Student: The binder covers a largely hydrophobic, mostly helical surface on a globin family profile domain-containing protein from a viral metagenome.

The target is: MSVLSAFNNQLLAFFEEMSETYPEEKDIKTATETLKVLKKMNPKLIHATFMETVHKEFREPILSRNDEYLVRRAHEIMHEKFSEMAFAFWIFDKHWKTMTDTNKNHVWDYCKVLIVLAEKVPVDKA

The starting minibinder is: SEEAEEEARFVVAVILSLFFERLLENLAEQSSPGDEEAQRVIRGLEEILLGLYIYIISYVIRQAQQ

This is the structural model for those sequences.
Amino acid sequence: MSVLSAFNNQLLAFFEEMSETYPEEKDIKTATETLKVLKKMNPKLIHATFMETVHKEFREPILSRNDEYLVRRAHEIMHEKFSEMAFAFWIFDKHWKTMTDTNKNHVWDYCKVLIVLAEKVPVDKA
Amino acid sequence: SEEAEEEARFVVAVILSLFFERLLENLAEQSSPGDEEAQRVIRGLEEILLGLYIYIISYVIRQAQQ
């Protein structure tokens, strides 16, 4: 019906397809269910967030299929995120007690990678 | 190839983490603690982000071991 509804339905269809392709991946199912609820609660929020995050930076590289830019940019973003531990820490701290041992081991590996990356970044004393 | 597929998944995971992070922030700013439906969505978004971070970390570790 509306362009906004078409966007929301298409995004949701993508996640539904992924959930059917990988039914053992609980996170994909969680994402699908979460987006369904959010679409009903606040139908404009998903699109607004997509515009300010994905569309803002990645529209042109995606449309031009600029794989080299996308890969390079993903590495830069990952490096920045791991240098900014506060947000990741808040997520992990909130969920630590209910995490599986496998996921806890991945968190420990996360910390190791951050230490290694931090040691490689020059420390400016100025 | 399998390397290209893995790299594409990494790119998607990073982009999705930006999207879901901002979605979580936007929803948290617009909702109150008493809005139980919004809080359920917030918890779902947090679970999604945890999975994405774990996947991204796993990829980075494999790359660093090369």

How do they meet?

Tutor: The binder lays two helices against that surface. Every structure and outcome here is computed, with no experiment behind it.

Student: What does F10H/F19K/E21Y/I54N do? Binder Phe10 touches target Ala74, His75 and Met78; Phe19 meets target Thr49, Phe50 and Val54; Glu21 pairs with target Lys81; Ile54 touches target His106.

Tutor: It is expected to hurt badly, and the binder cannot be placed reliably. Lost hydrophobic packing and a lost salt bridge may both contribute.

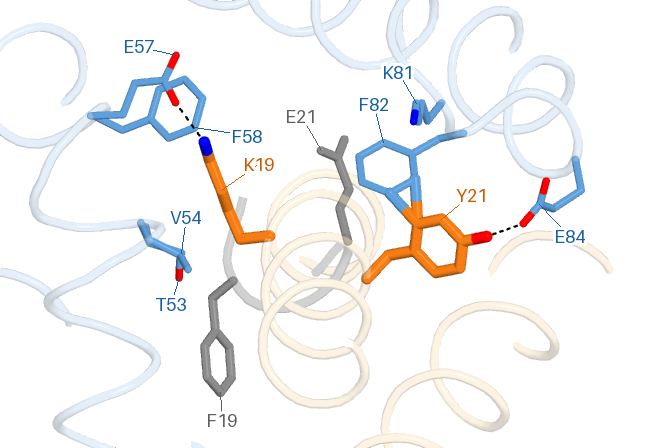
F19K and E21Y, with old side chains gray, new ones orange, and target residues including Val54, Phe58 and Lys81 blue. Here and below, any dashes link polar atoms that lie close in one sampled model; only those that persist from model to model count as bonds in the text.

Student: S17D/F19Q/E21Q/N26Q revisits two of those positions. Binder Ser17 also grazes target Lys81, and Asn26 hydrogen-bonds to target Thr49 and Glu52.

Tutor: That is expected to hurt, with no dependable pose. Glutamine probably replaces neither the ring's packing nor the acid's charge, though no mutation is isolated.

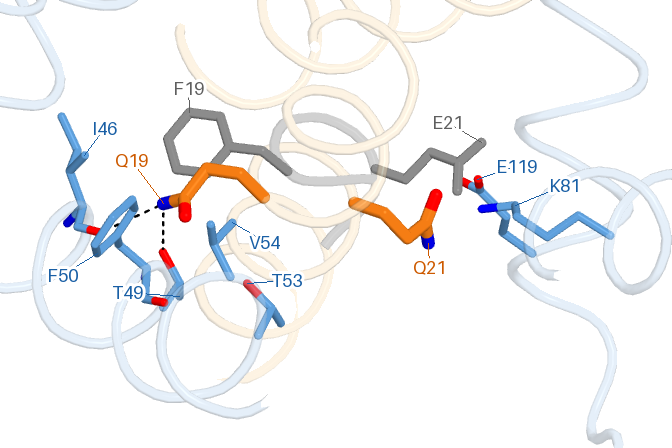
F19Q and E21Q with target Thr49, Phe50, Val54 and Lys81.

Student: And L16K/L45Y/Y53L/I61F? Binder Leu16 grazes target Phe15, Leu45 touches target Thr34, Tyr53 lies against target Phe87, Ala88, Ile91 and Phe92, and Ile61 meets target Val113.

Tutor: Together they are expected to hurt severely. The placement is too uncertain for contacts to explain why.

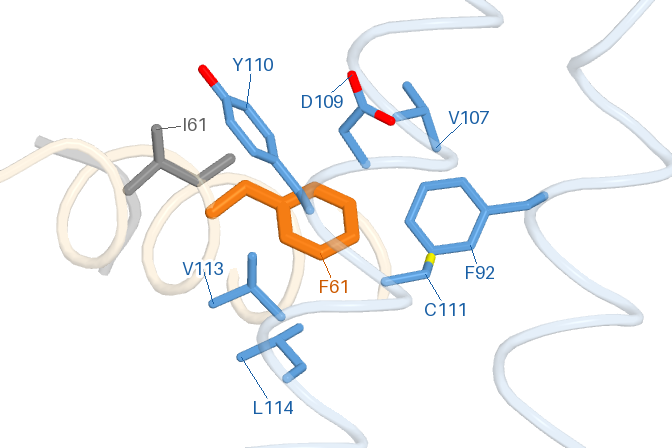
I61F with target Tyr110, Val113 and Leu114.

Student: What about F20K alone? Binder Phe20 rests against target Phe15 and Leu35.

Tutor: Lysine is expected to hurt. It only brushes target Ala31, and the binder shifts. This greasy patch probably suits a ring better than a charge.

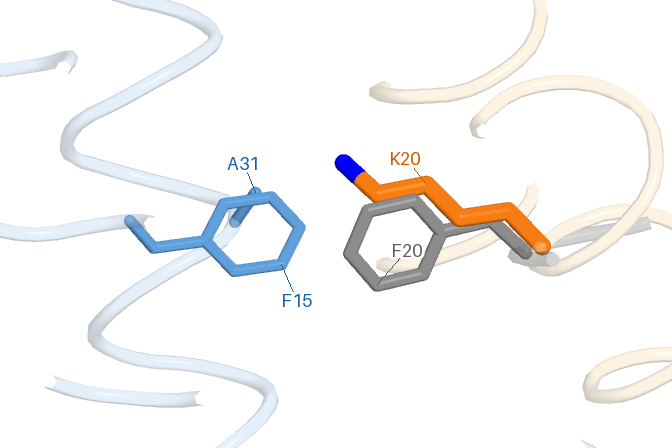
F20K with target Phe15 and Ala31, the old binder superposed on the new pose.

Student: Take L24V/E37F/E47T/L50V. Binder Leu24 grazes target Trp90, Glu37 touches target Val37 and Met41, Glu47 brushes target Asp27 and Thr30, and Leu50 meets target Phe92 and Met99.

Tutor: This variant is expected to hurt. The binder moves, its Phe37 only grazes target Met41, and the other new residues lack stable contacts, perhaps because they are shorter.

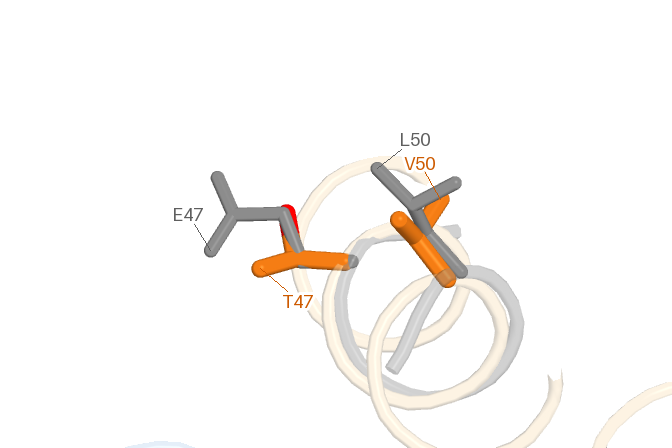
L50V and E47T, the old binder superposed on the new pose.

Student: How about F20W, replacing the ring against target Phe15 and Leu35?

Tutor: Little change is expected. Tryptophan keeps both partners and adds target Ala31, while some contacts elsewhere disappear. Either aromatic seems acceptable, and the baseline keeps phenylalanine.

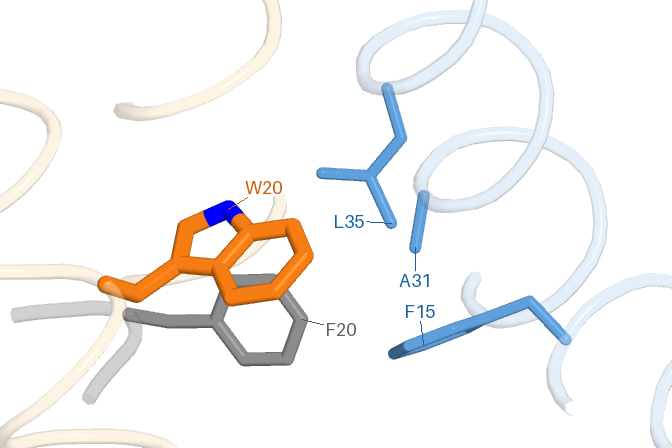
F20W with target Phe15, Ala31 and Leu35.

Student: Binder Glu7 leans on target Val71. What does E7R do?

Tutor: It is expected to neither help nor hurt, so it is not kept. Arginine makes no lasting contact, suggesting that this one matters little.

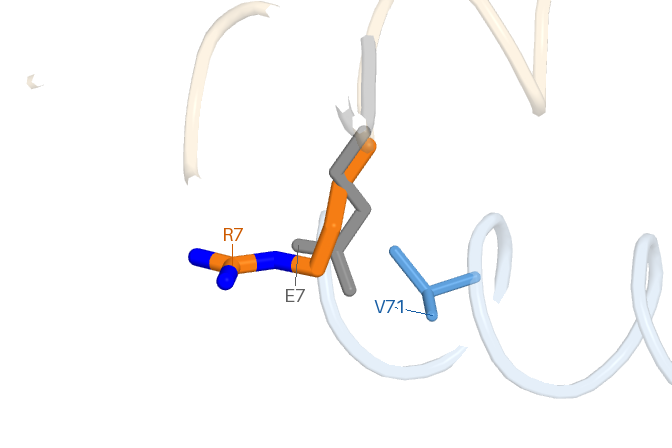
E7R with target Val71.

Student: And V60I, where binder Val60 touches target Phe82?

Tutor: That is expected to help, and it becomes the baseline. Isoleucine keeps target Phe82 and also reaches Met78. Its extra carbon probably fills hydrophobic space between them.

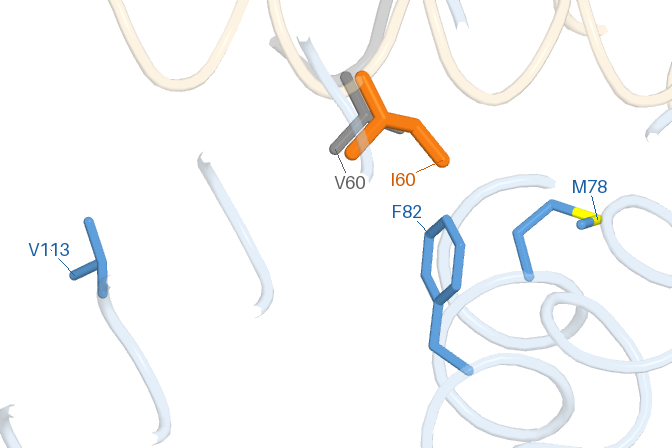
V60I with target Met78, Phe82 and Val113.

Student: On that baseline, consider R22W/L49Q/Y53F/I54L. Binder Arg22 forms a salt bridge with target Glu52, Leu49 grazes target Trp90, and Tyr53 now touches target Met78, Phe87, Trp90 and Ile91. Binder Ile54 has no stable partner here.

Tutor: The combination is expected to hurt. In a shifted pose, binder Trp22 keeps arginine's packing without the salt bridge, and Phe53 touches only target Phe82. Either loss could matter.

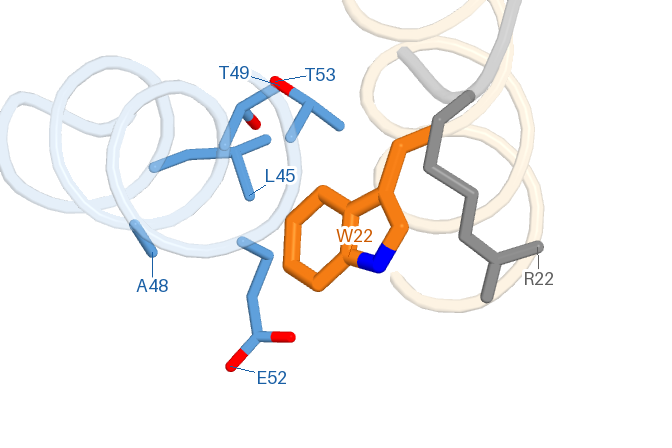
R22W with target Thr49, Glu52 and Thr53.

Student: What of L23F? Binder Leu23 sits among target Leu38, Leu45 and Thr49.

Tutor: It is expected to hurt greatly. The ring adds target Leu35 and Ile46, but nearby binder Leu27 loses target Leu38 and Leu45. The bulkier residue may crowd its neighbour out, so touching more need not mean fitting better.

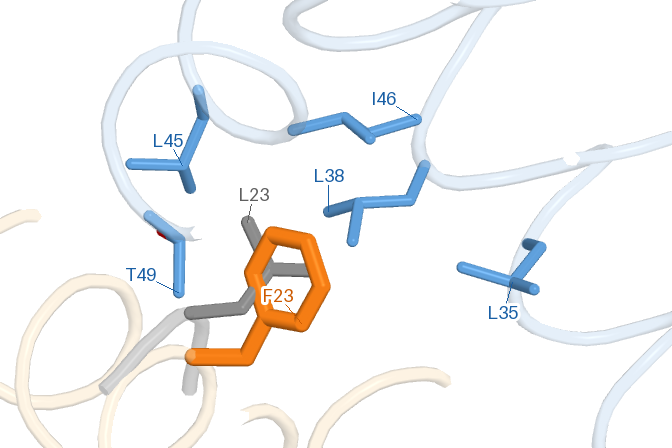
L23F with target Leu35, Leu38, Leu45, Ile46 and Thr49.

Student: And F10I/L16R/F19R/L50F? Binder Phe10, Leu16 and Phe19 have their starting partners, while Leu50 now touches target Trp90, Ile91 and His95.

Tutor: These are expected to hurt sharply, leaving no trustworthy pose. Placing arginines beside hydrophobic target residues is a plausible cause.

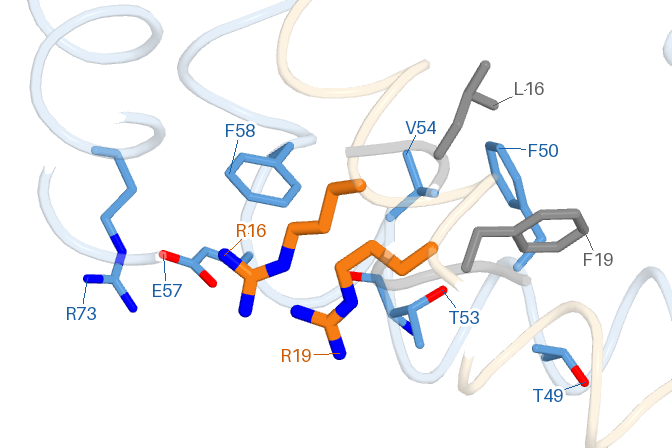
F19R and L16R with target Phe50, Val54 and Phe58, the variant superposed on the earlier pose.

Student: What about R9L/G44S/I57M/S58N? Binder Arg9 and Ser58 lack stable contacts, Gly44 brushes target Thr30 and Thr34, and Ile57 touches target Phe82, Phe87 and Ile91.

Tutor: This set is expected to help greatly, and it joins V60I in the baseline. Binder Leu9 rests on target Tyr22, which also gains a hydrogen bond from binder Glu5. Binder Ser44 hydrogen-bonds to target Thr34, and Met57 meets target Phe82 and Tyr110. Binder Asn58 has no stable partner. New anchors on both helices may explain the gain, but no single mutation can take the credit.

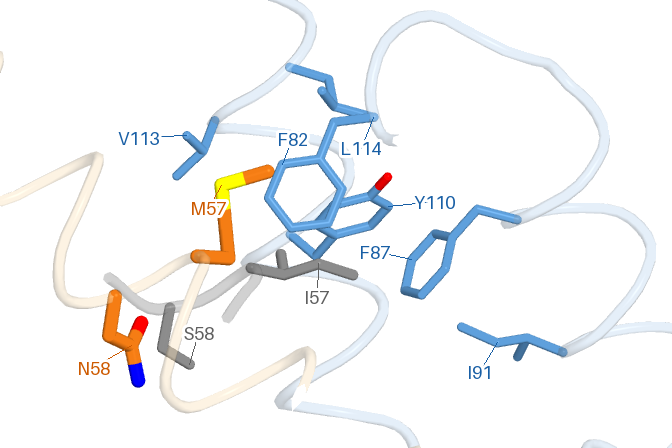
I57M and S58N with target Phe82, Phe87, Ile91 and Tyr110.

Student: Binder Ile54 now touches target His106 again. What does I54Q do?

Tutor: The expected effect is about neutral, and isoleucine stays. Glutamine loses that contact, which therefore seems dispensable.

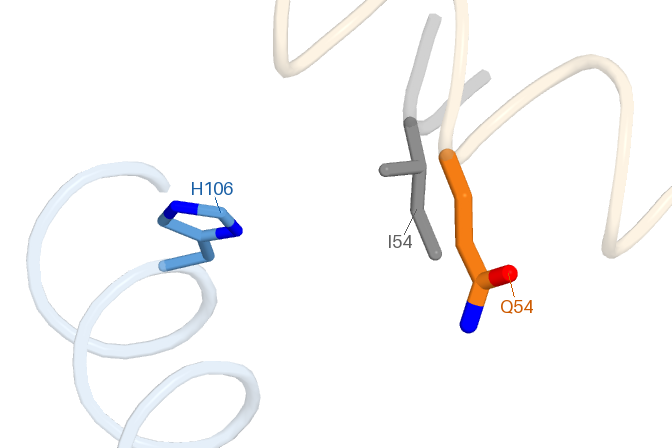
I54Q with target His106.

Student: Consider E21R/L45K/I54L/M57F. In order, the old residues contact target Lys81, Thr34, His106, and Phe82 with Tyr110.

Tutor: That is expected to hurt considerably. The binder shifts, its Arg21 trades the salt bridge for a hydrogen bond to the backbone of target Lys81, and the other three lose stable contact. Charge reversal and poorer packing may share the blame.

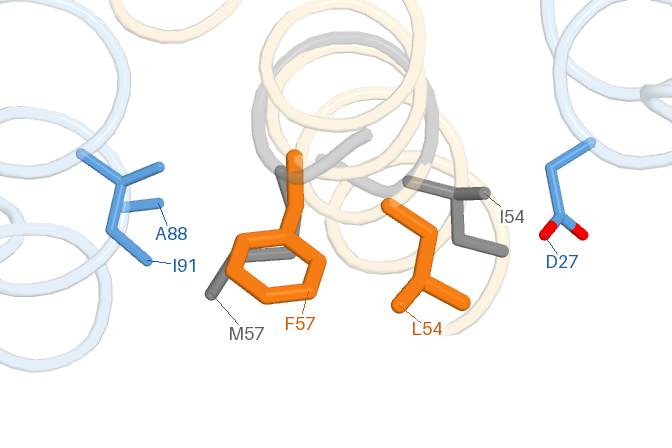
M57F and I54L with target Asp27, Ala88 and Ile91, the old binder superposed on the new pose.

Student: And E5K/V11D/L24S/I60A? Binder Glu5 hydrogen-bonds to target Tyr22, Val11 touches target Leu70 and Val71, Leu24 has no stable partner, and Ile60 meets target Phe82.

Tutor: They are expected to hurt a great deal. As the binder moves, its Lys5 engages target Thr21 and Tyr22, Asp11 keeps only target Leu70, and Ala60 meets target Ala88 instead. A charge against nonpolar residues and a shrunken hydrophobic side chain are both likely costs.

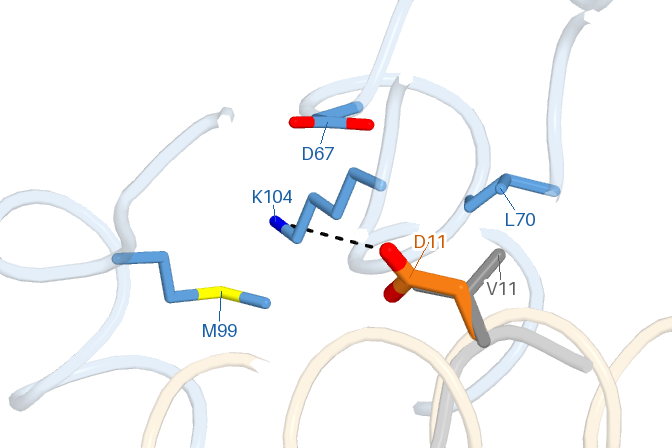
V11D with target Asp67, Leu70, Met99 and Lys104, the old binder superposed on the new pose.

Student: What does F19R do by itself? Binder Phe19 still touches target Thr49, Phe50 and Val54.

Tutor: Alone, it is expected to hurt severely, with no reliable placement. Every variant that puts a charged or polar residue here loses its dependable pose, suggesting that this site needs a hydrophobic side chain.

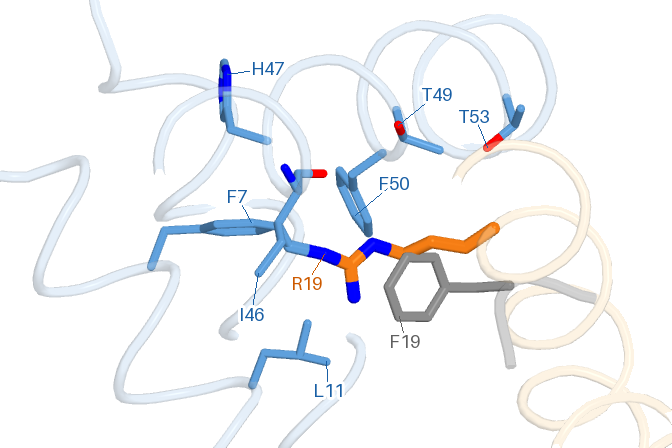
F19R with target Ile46, Thr49, Phe50 and Thr53.

Student: How does L9Y/V14M/L50P/A64W fare? Binder Leu9 touches target Tyr22; Val14 meets target Ala74, Ile77 and Met78; Leu50 touches target Ile91 and Met99; Ala64 grazes target Leu117.

Tutor: It is expected to hurt. In the shifted pose, binder Met14 adds target Phe58 and Trp64 reaches target His79, but Tyr9 only brushes target Tyr22 and Pro50 loses contact. The hydrogen bonds from binder Glu5 and Ser44 also disappear. Proline may distort the second helix.

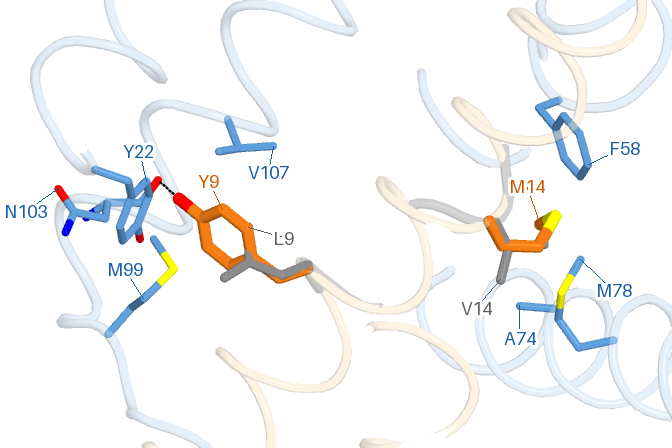
V14M and L9Y with target Tyr22, Phe58, Ala74 and Met78, the old binder superposed on the new pose.

Student: Which design comes out best overall?

Tutor: The one carrying R9L/G44S/I57M/S58N/V60I. Its interface is modelled with confidence and predicted to be far better than the starting one.

Its sequence is: SEEAEEEALFVVAVILSLFFERLLENLAEQSSPGDEEAQRVIRSLEEILLGLYIYIMNYIIRQAQQ

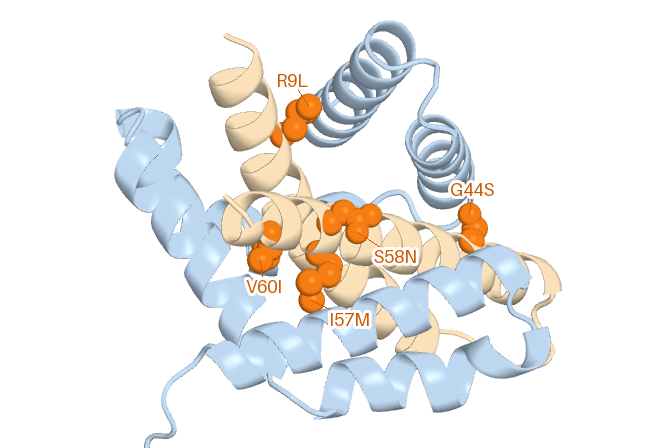
The final complex, target pale blue and binder pale orange, with side chains that differ from the start as orange spheres.

Student: So what does this target want from a binder?

Tutor: The predictions favor hydrophobic side chains of closely matched size. Single mutations give the clearest evidence: on the binder, phenylalanine at 19, an aromatic at 20, leucine over phenylalanine at 23, and isoleucine over valine at 60. Binder positions 7 and 54 appear more forgiving.

With less certainty, because they changed in groups, the predictions favor binder Leu9, Val11, Leu50, Tyr53 and Met57 for packing, Glu5 and Ser44 for hydrogen bonds, and Glu21 and Arg22 opposite target Lys81 and Glu52. They argue against charge at binder positions 19 and 20, extra bulk at 23 and, more tentatively, proline within the second helix.